Fitting a nanobody to a charged, helical surface

This site poses a problem of mixed chemistry. Its helices and loops set acidic and basic side chains among histidines, tyrosine and leucines, so a binder must cover nonpolar surface while finding partners for the polar groups it takes out of water. The target is a YdhG-like domain-containing protein from Cohaesibacter, possibly a single domain of it, and the binder is a 113-residue nanobody. Every structure and outcome here is computed, and none has been measured.

Target sequence: MTQSLDKMSKDVEAAFAAFPDPARMALLTVRRWIHEIAGARSDVGAIHEEVKWGQPSFATRPKTGCPIRLGMPKDGRSAALYVPCQSKLIAQLREHYDASPPANWQFEGKRAIHFDPTKPLPETELRHAITLGLTYYSAKRD

Starting nanobody: QVQLVESGGGLVQPGRSLRLSCAASGYSFDFVLMAWYRQAPGKQRELVASILFDGRANYADSVKGRFTISRDNGKNTVYLQMNSLKPEDTAVYYCNVDWLSYWGQGTQVTVSS

The two are predicted to dock like this:
């Protein structure tokens, strides 16, 4: 269960180290949740971490989910969880959360969830989004 | 394989109450949203209520104050307490988990004098 957290490659480690605090600590927390959720579920493939466009990227092998990336927008004012813009993931989350938005949660288009890393993280909502992402293909959603 | 079994429907007079249950199995329900939908004849299926793993709930405007969704995570079961029932609540009620394409048989609720 915890051994996946011990196997961060040098490239991924450097990508996390490049984020300023407090965003680095927040994004490492989200990384921990990604690994915890993947490790607890039989319908999620093994997490493969790599760097894409300078950002930590998480894919499943076999492909049970869509890729998740962690990063910051250029303005540096938030931390973000990114998903492929062609997926339905953000639209599905908007159907639930737009009527009652979490306090530290901002959607960007079809591709991102932003949060302020200096405030309490929206843990339940981020774990929900991660779960939907990691099971995007294996869960047979319409 | 996912299984969703709805129960608790029936024929009741306006103003009465019913409690629906949905037993879910074959899937991990940690951190997932569970929901109740309904579909009246000739209409699209509509969301009635949803509930997060931590118990926070949302409701359609037409049922706010009358319906209460709850979940028992230990039993993988979601409930819908329906009070002050109206004829327009007549529908087949379905539970679902995070937009899964699988749907159970549903449970019929008929509100008629």
């Amino acid at each position: 269960m915890t051994q996946s957290l011990d196997k961060m490659s040098k490239d991924v480690e450097a990508a996390f180290a490049a984020f300023p605090d407090p965003a680095r600590m927040a994004l490492l927390t989200v990384r921990r949740w990604i690994h915890e959720i993947a490790g607890a579920r039989s319908d999620v493939g093994a997490i493969h971490e790599e760097v894409k466009w300078g950002q930590p990227s998480f894919a499943t092998r076999p492909k049970t989910g869509c890729p998740i990336r962690l990063g910051m927008p250029k303005d540096g004012r938030s931390a973000a969880l990114y998903v492929p813009c062609q997926s339905k993931l953000i639209a599905q989350l908007r159907e639930h959360y737009d009527a009652s938005p979490p306090a530290n949660w901002q959607f960007e288009g079809k591709r991102a969830i932003h949060f302020d890393p200096t405030k309490p993280l929206p843990e339940t909502e981020l774990r929900h989004a991660i779960t939907l992402g990691l099971t995007y293909y294996s869960a047979k959603r319409d | 394989q996912v299984q969703l079994v709805e129960s608790g429907g029936g024929l009741v007079q306006p103003g009465r109450s019913l409690r629906l249950s949905c037993a879910a199995s074959g899937y991990s329900f940690d951190f997932v949203l569970m929901a109740w939908y309904r579909q009246a004849p000739g209409k699209q299926r509509e969301l009635v209520a949803s509930i997060l793993f931590d118990g926070r709930a949302n409701y359609a405007d037409s049922v706010k104050g009358r319906f209460t969704i709850s979940r028992d995570n230990g039993k993988n079961t979601v409930y819908l307490q329906m009070n002050s029932l109206k004829p327009e609540d007549t529908a087949v009620y379905y539970c679902n988990v995070d937009w899964l394409s699988y749907w159970g048989q549903g449970t019929q609720v008929t509100v008629s004098s």

Residues are numbered sequentially along each chain, without an antibody numbering scheme. All mutations are in the nanobody. Each mutant is built on and compared with the reference, the best design so far, which is initially the starting nanobody.

1. D98→E lengthens an acidic side chain in CDR3. The aspartate hydrogen-bonds to target H128 and rests against H128 and L132, while its backbone bonds to target R141. The mutant scores far below the reference. No reliable binding pose emerges. Since the charge is unchanged, the likely problem is reach: an extra methylene may push the carboxylate past its partner.

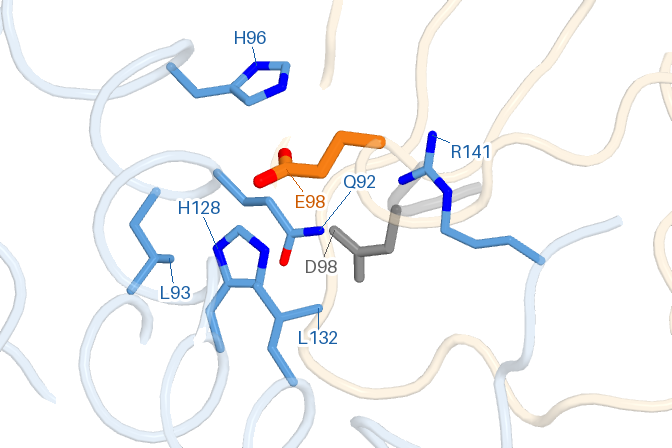
D98→E beside target H128, L132 and R141, with the old side chain gray, the new one orange and target residues blue. Throughout, dashed lines are the polar contacts of just the one model drawn; some don't hold up in repeat predictions, and the text doesn't count them.

2. In CDR2, D54 lies against target T124 and hydrogen-bonds to it. With D54→N, computed binding goes up, and this mutant becomes the reference. The asparagine still touches T124 but now bonds to target E125, and binder L52 gains contact with target E125 and H128 while leaving H96. The amide probably helps by replacing a negative charge near a glutamate with a hydrogen-bond donor.

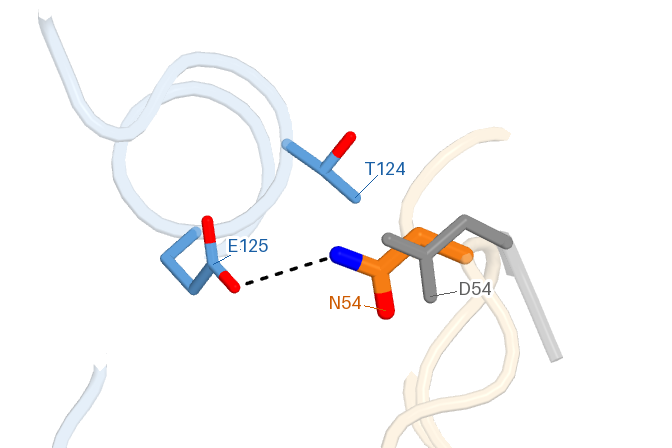
D54→N with target T124 and E125.

3. S28→T adds a methyl group in CDR1, where the serine touches target R41 and bonds to it through both backbone and side chain. The predicted effect is positive, and T28 joins N54 in the reference. Threonine keeps the backbone bond and the packing but loses the side-chain bond, while binder W99 gains contact with target E95. These shifts do not clearly explain the gain, though a branched side chain may steady the loop.

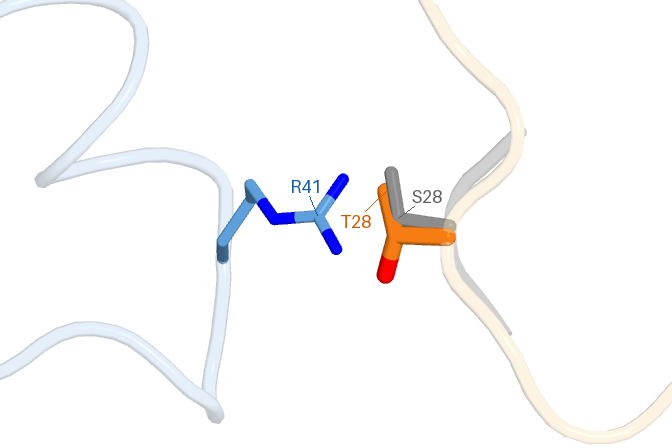
S28→T with target R41.

4. The ring of F31, in CDR1, rests on target R127. F31→L comes out behind in the prediction. Leucine touches target I37 instead, and the bond from binder N54 to target E125 disappears. A flat aromatic face plausibly suits the arginine better than a branched aliphatic group does.

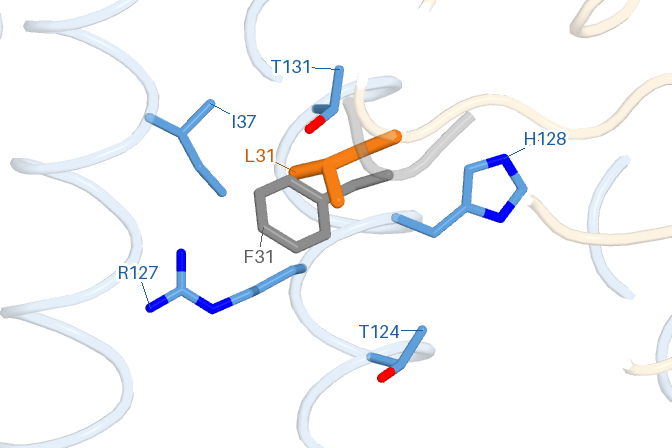
F31→L among target I37, T124, R127, H128 and T131.

5. D30→Y puts an aromatic ring at a CDR1 position that only grazes target R41. The mutation is predicted to weaken binding. Tyrosine makes no more contact than aspartate did, and the small shifts in CDR2 offer no clear explanation.

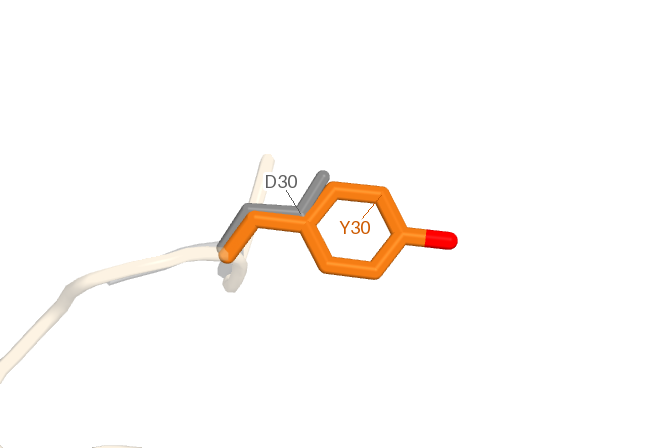
D30→Y, with no target residue near enough to be drawn.

6. W99→L shrinks a CDR3 residue that spreads across target Q92, E95, H128 and L132, hydrogen-bonds to E95 and pairs its backbone with that of target D142. Computed binding goes down. Leucine retains only the packing against Q92 and E95. It has neither the breadth of the indole nor its NH donor, which probably accounts for the loss.

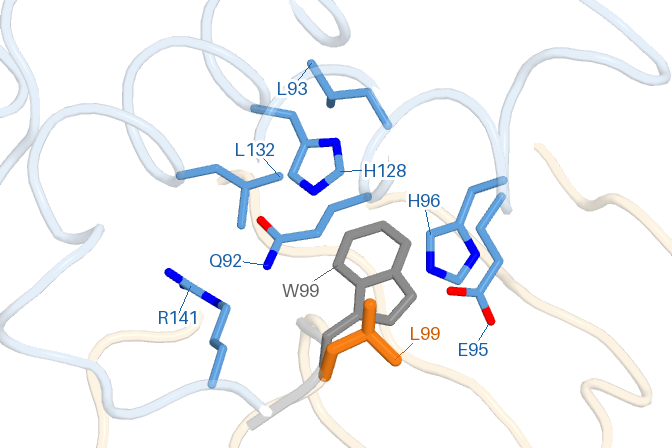
W99→L with target Q92, E95, H128 and L132.

7. N54→D restores the original aspartate, now with T28 present, in place of an amide that touches target T124 and bonds to E125. This mutant scores below the reference. The hydrogen bond returns to T124, and binder L52 leaves target T124, E125 and H128 for H96. Both directions of the swap thus agree, supporting the inference that negative charge is unwelcome beside E125.

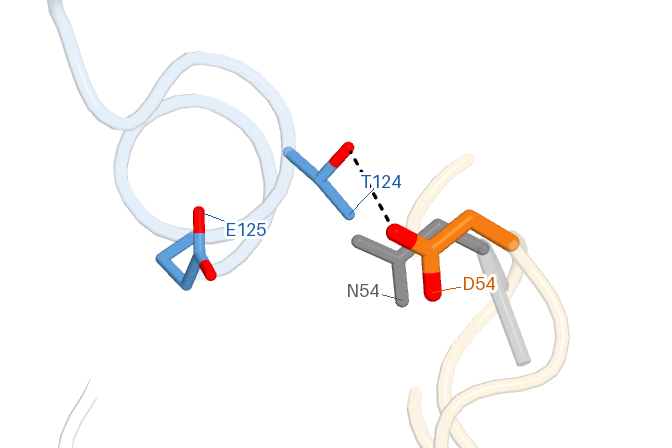
N54→D with target T124 and E125.

8. N58, in CDR2, sits against target H96 and bonds to its backbone. N58→H leaves computed binding about the same, and the reference keeps asparagine. Histidine only brushes target E95, H96 and A99, so the lost contacts seem to contribute little.

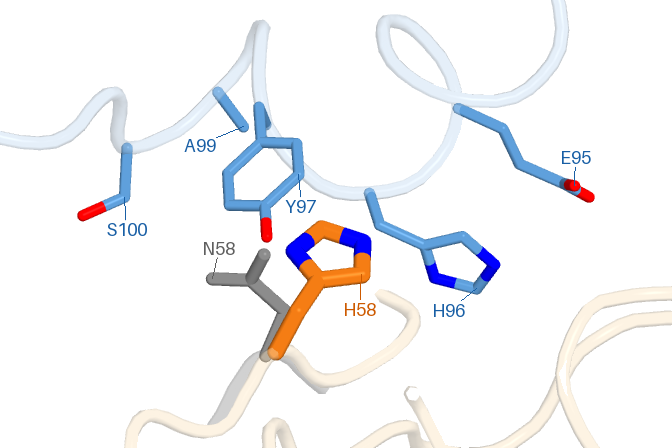
N58→H near target E95, H96 and A99.

9. V32→I adds one carbon to a CDR1 residue in glancing contact with target H128. The predicted effect is strongly negative. Isoleucine makes only marginal contact with target R41, H128 and T131, while binder Y27 loses its bond to target R141 and binder W99 comes away from H128. The extra bulk may displace neighbors that do the binding.

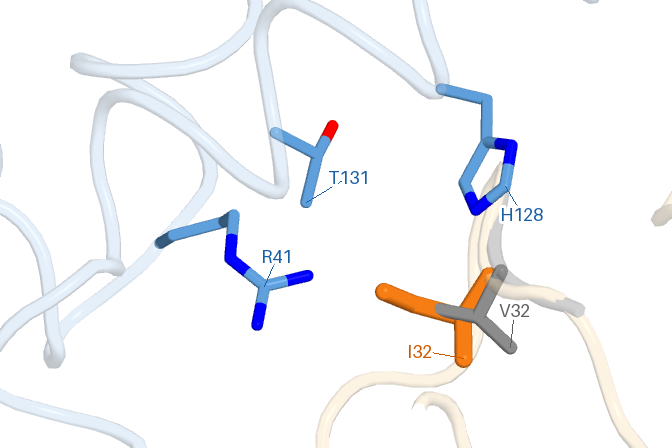
V32→I with target R41, H128 and T131.

10. L52 of CDR2 nestles among target Y97, T124, E125 and H128. The shorter L52→V comes out level in the prediction, so leucine stays. Valine touches target H96 and Y97, and the backbone of binder A57 gains a bond to target S100. A smaller aliphatic residue appears tolerable, perhaps because new contacts offset the old ones.

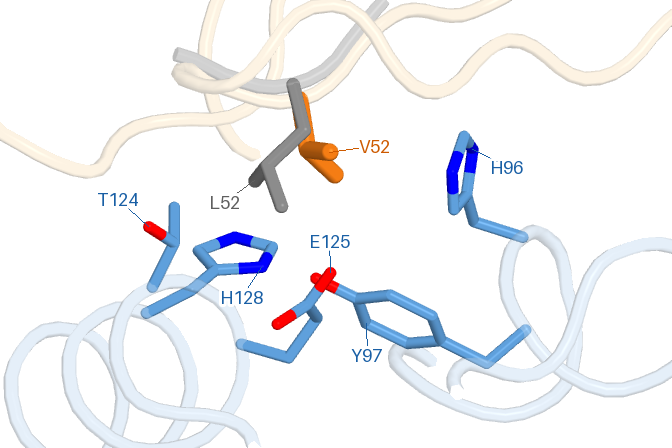
L52→V among target H96, Y97, T124, E125 and H128.

11. N54→Y exchanges the amide that touches target T124 and bonds to E125 for a large ring. Computed binding goes down. Tyrosine still lies against T124 but makes no bond to E125. Neutrality alone is apparently insufficient, and the position seems to suit a compact, uncharged side chain that can hydrogen-bond.

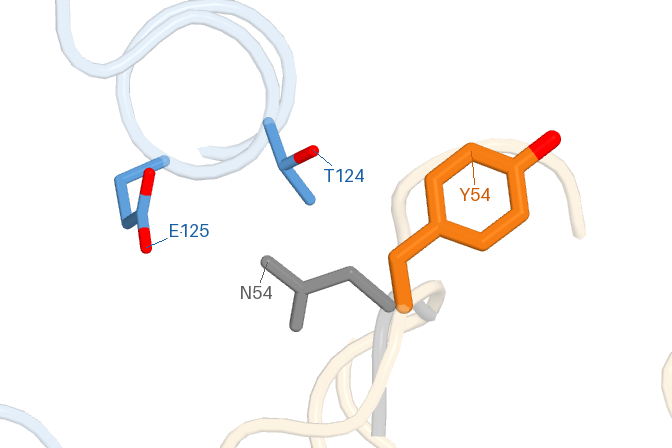
N54→Y with target T124 and E125.

12. Y27, in CDR1, hydrogen-bonds to target R141. Y27→N, which is shorter but still polar, falls far behind in the prediction. The model cannot place this mutant on the target with confidence. Asparagine may be too short to span the distance that tyrosine covers.

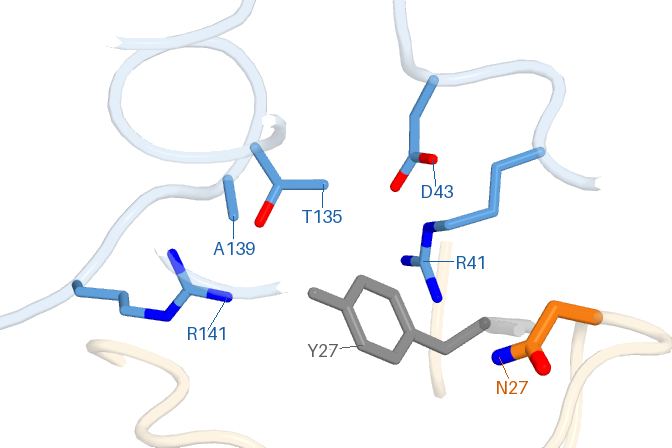
Y27→N, overlaid on the reference pose, with target R41, D43 and R141.

13. L52→F enlarges the residue lying among target Y97, T124, E125 and H128. It is predicted to weaken binding greatly. There is no trustworthy pose to inspect, but given that valine is tolerated, the rigid ring is probably too large for this space.

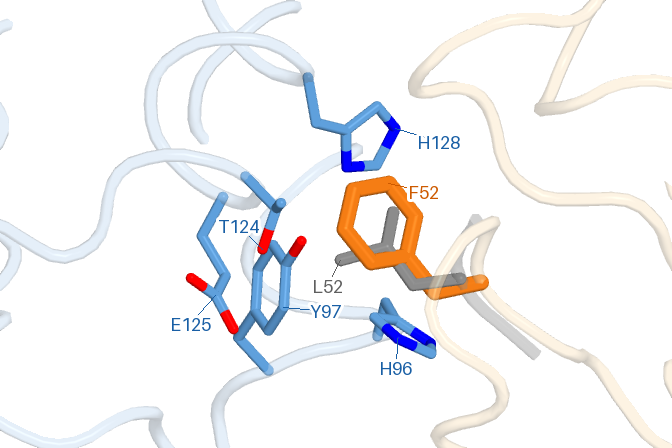
L52→F among target H96, Y97, T124, E125 and H128.

14. Y27→R replaces the tyrosine bonded to target R141 with a long, positively charged side chain. The mutant scores far below the reference. Arginine forms salt bridges with target D43 and D142, but the R141 bond is gone. New ion pairs need not pay their way: these may gain little over hydration, and they bring positive charge near target R41 and R141.

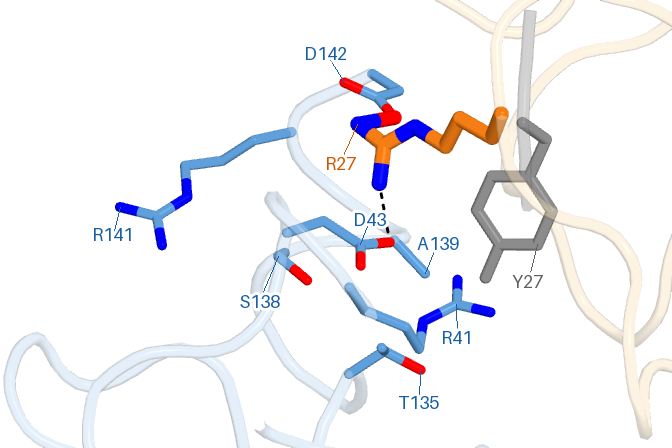
Y27→R with target R41, D43, R141 and D142.

15. Y27→L offers a purely aliphatic group in place of the phenol that bonds to target R141. Computed binding drops sharply. Leucine finds no stable contact, and binder T28 loses its backbone bond to target R41. Taken together, the substitutions at position 27 suggest that tyrosine anchors CDR1, though they do not separate the role of its ring from that of its hydroxyl.

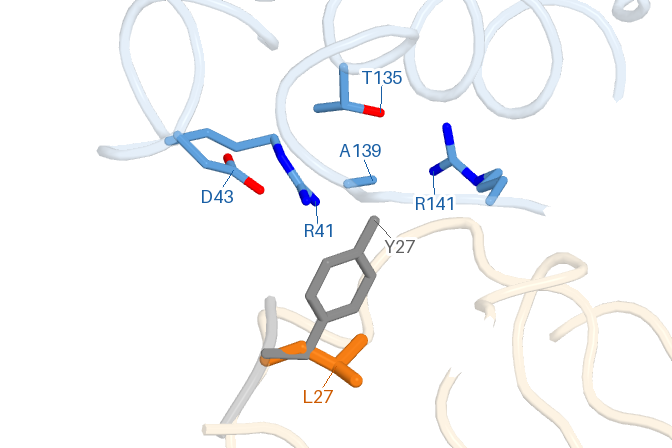
Y27→L with target R41, D43 and R141.

16. S50→W puts a large indole in CDR2, where serine hydrogen-bonds to target H96. The mutant comes out ahead in the prediction and becomes the reference. Tryptophan lies across target H96, Y97 and S100, and L47 of the binder framework now reaches H96 too. Binder N54 switches its bond from target E125 to T124, so the E125 bond appears dispensable here. The gain probably comes from covering an aromatic patch that serine leaves largely open.

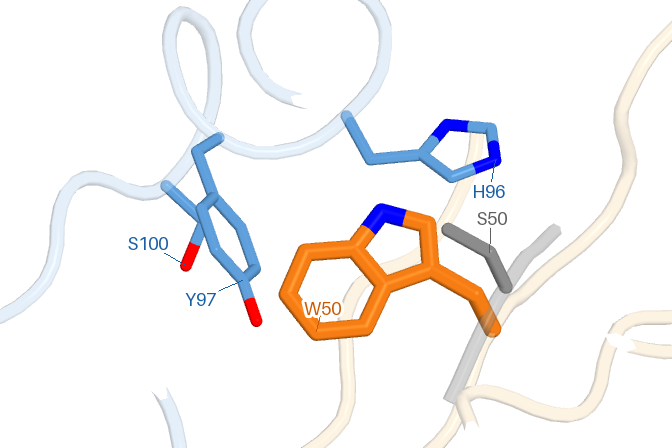
S50→W with target H96, Y97 and S100.

17. F53, in CDR2, makes only slight contact with target T124. For F53→R, the predicted effect is strongly negative. No dependable pose is found, and so faint an original contact does not explain the loss. The ring may support the loop's shape, or arginine may be repelled by nearby target R127.

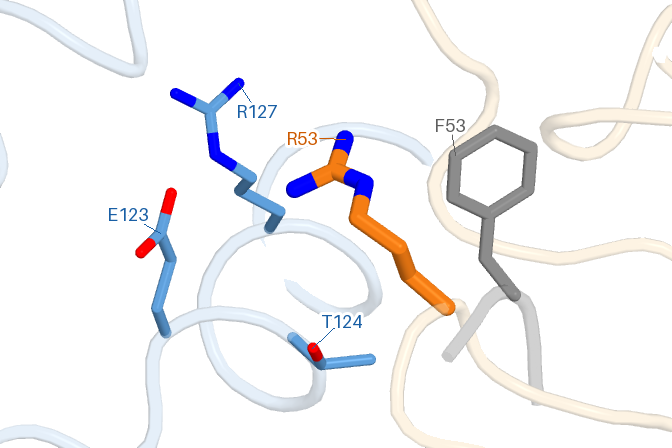
F53→R near target E123, T124 and R127.

The best design overall carries S28→T, S50→W and D54→N. It scores far above the starting nanobody, and its interface is predicted with confidence.

Final nanobody: QVQLVESGGGLVQPGRSLRLSCAASGYTFDFVLMAWYRQAPGKQRELVAWILFNGRANYADSVKGRFTISRDNGKNTVYLQMNSLKPEDTAVYYCNVDWLSYWGQGTQVTVSS

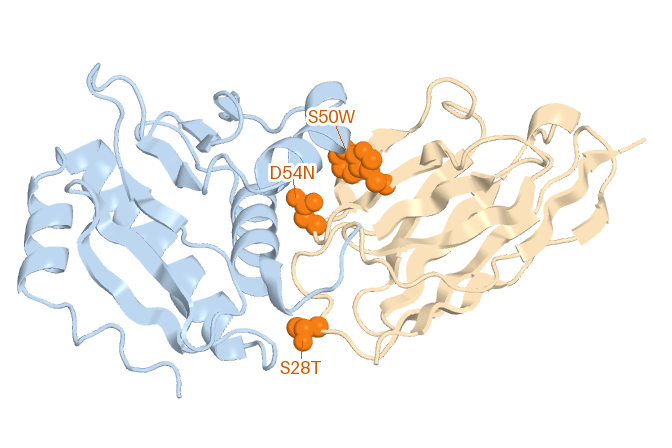
The final complex, with the target pale blue, the binder pale orange and the side chains that differ from the start as orange spheres.

For this target, the predictions favor aromatic side chains at several binder positions: Y27 bonding to target R41 and R141, F31 against R127, W50 over H96 and Y97, and W99 across Q92, E95 and L132. Between these they favor compact residues: aspartate at 98 for target H128, neutral asparagine at 54 beside target T124 and E125, threonine at 28 against target R41, valine at 32, and leucine or valine at 52. Binder R56 also forms a salt bridge with target E125, and binder S101 bonds to the backbone of target K140, though neither is tested by mutation.

The predictions argue against extra bulk at binder positions 32, 52 and 98, an acid or a large ring at 54, and leucine in place of the aromatics at 27, 31 and 99. They also disfavor asparagine or arginine at 27. Residues with little target contact deserve caution too, since D30 and F53 both score above their replacements. Position 58 is more forgiving, accepting asparagine or histidine.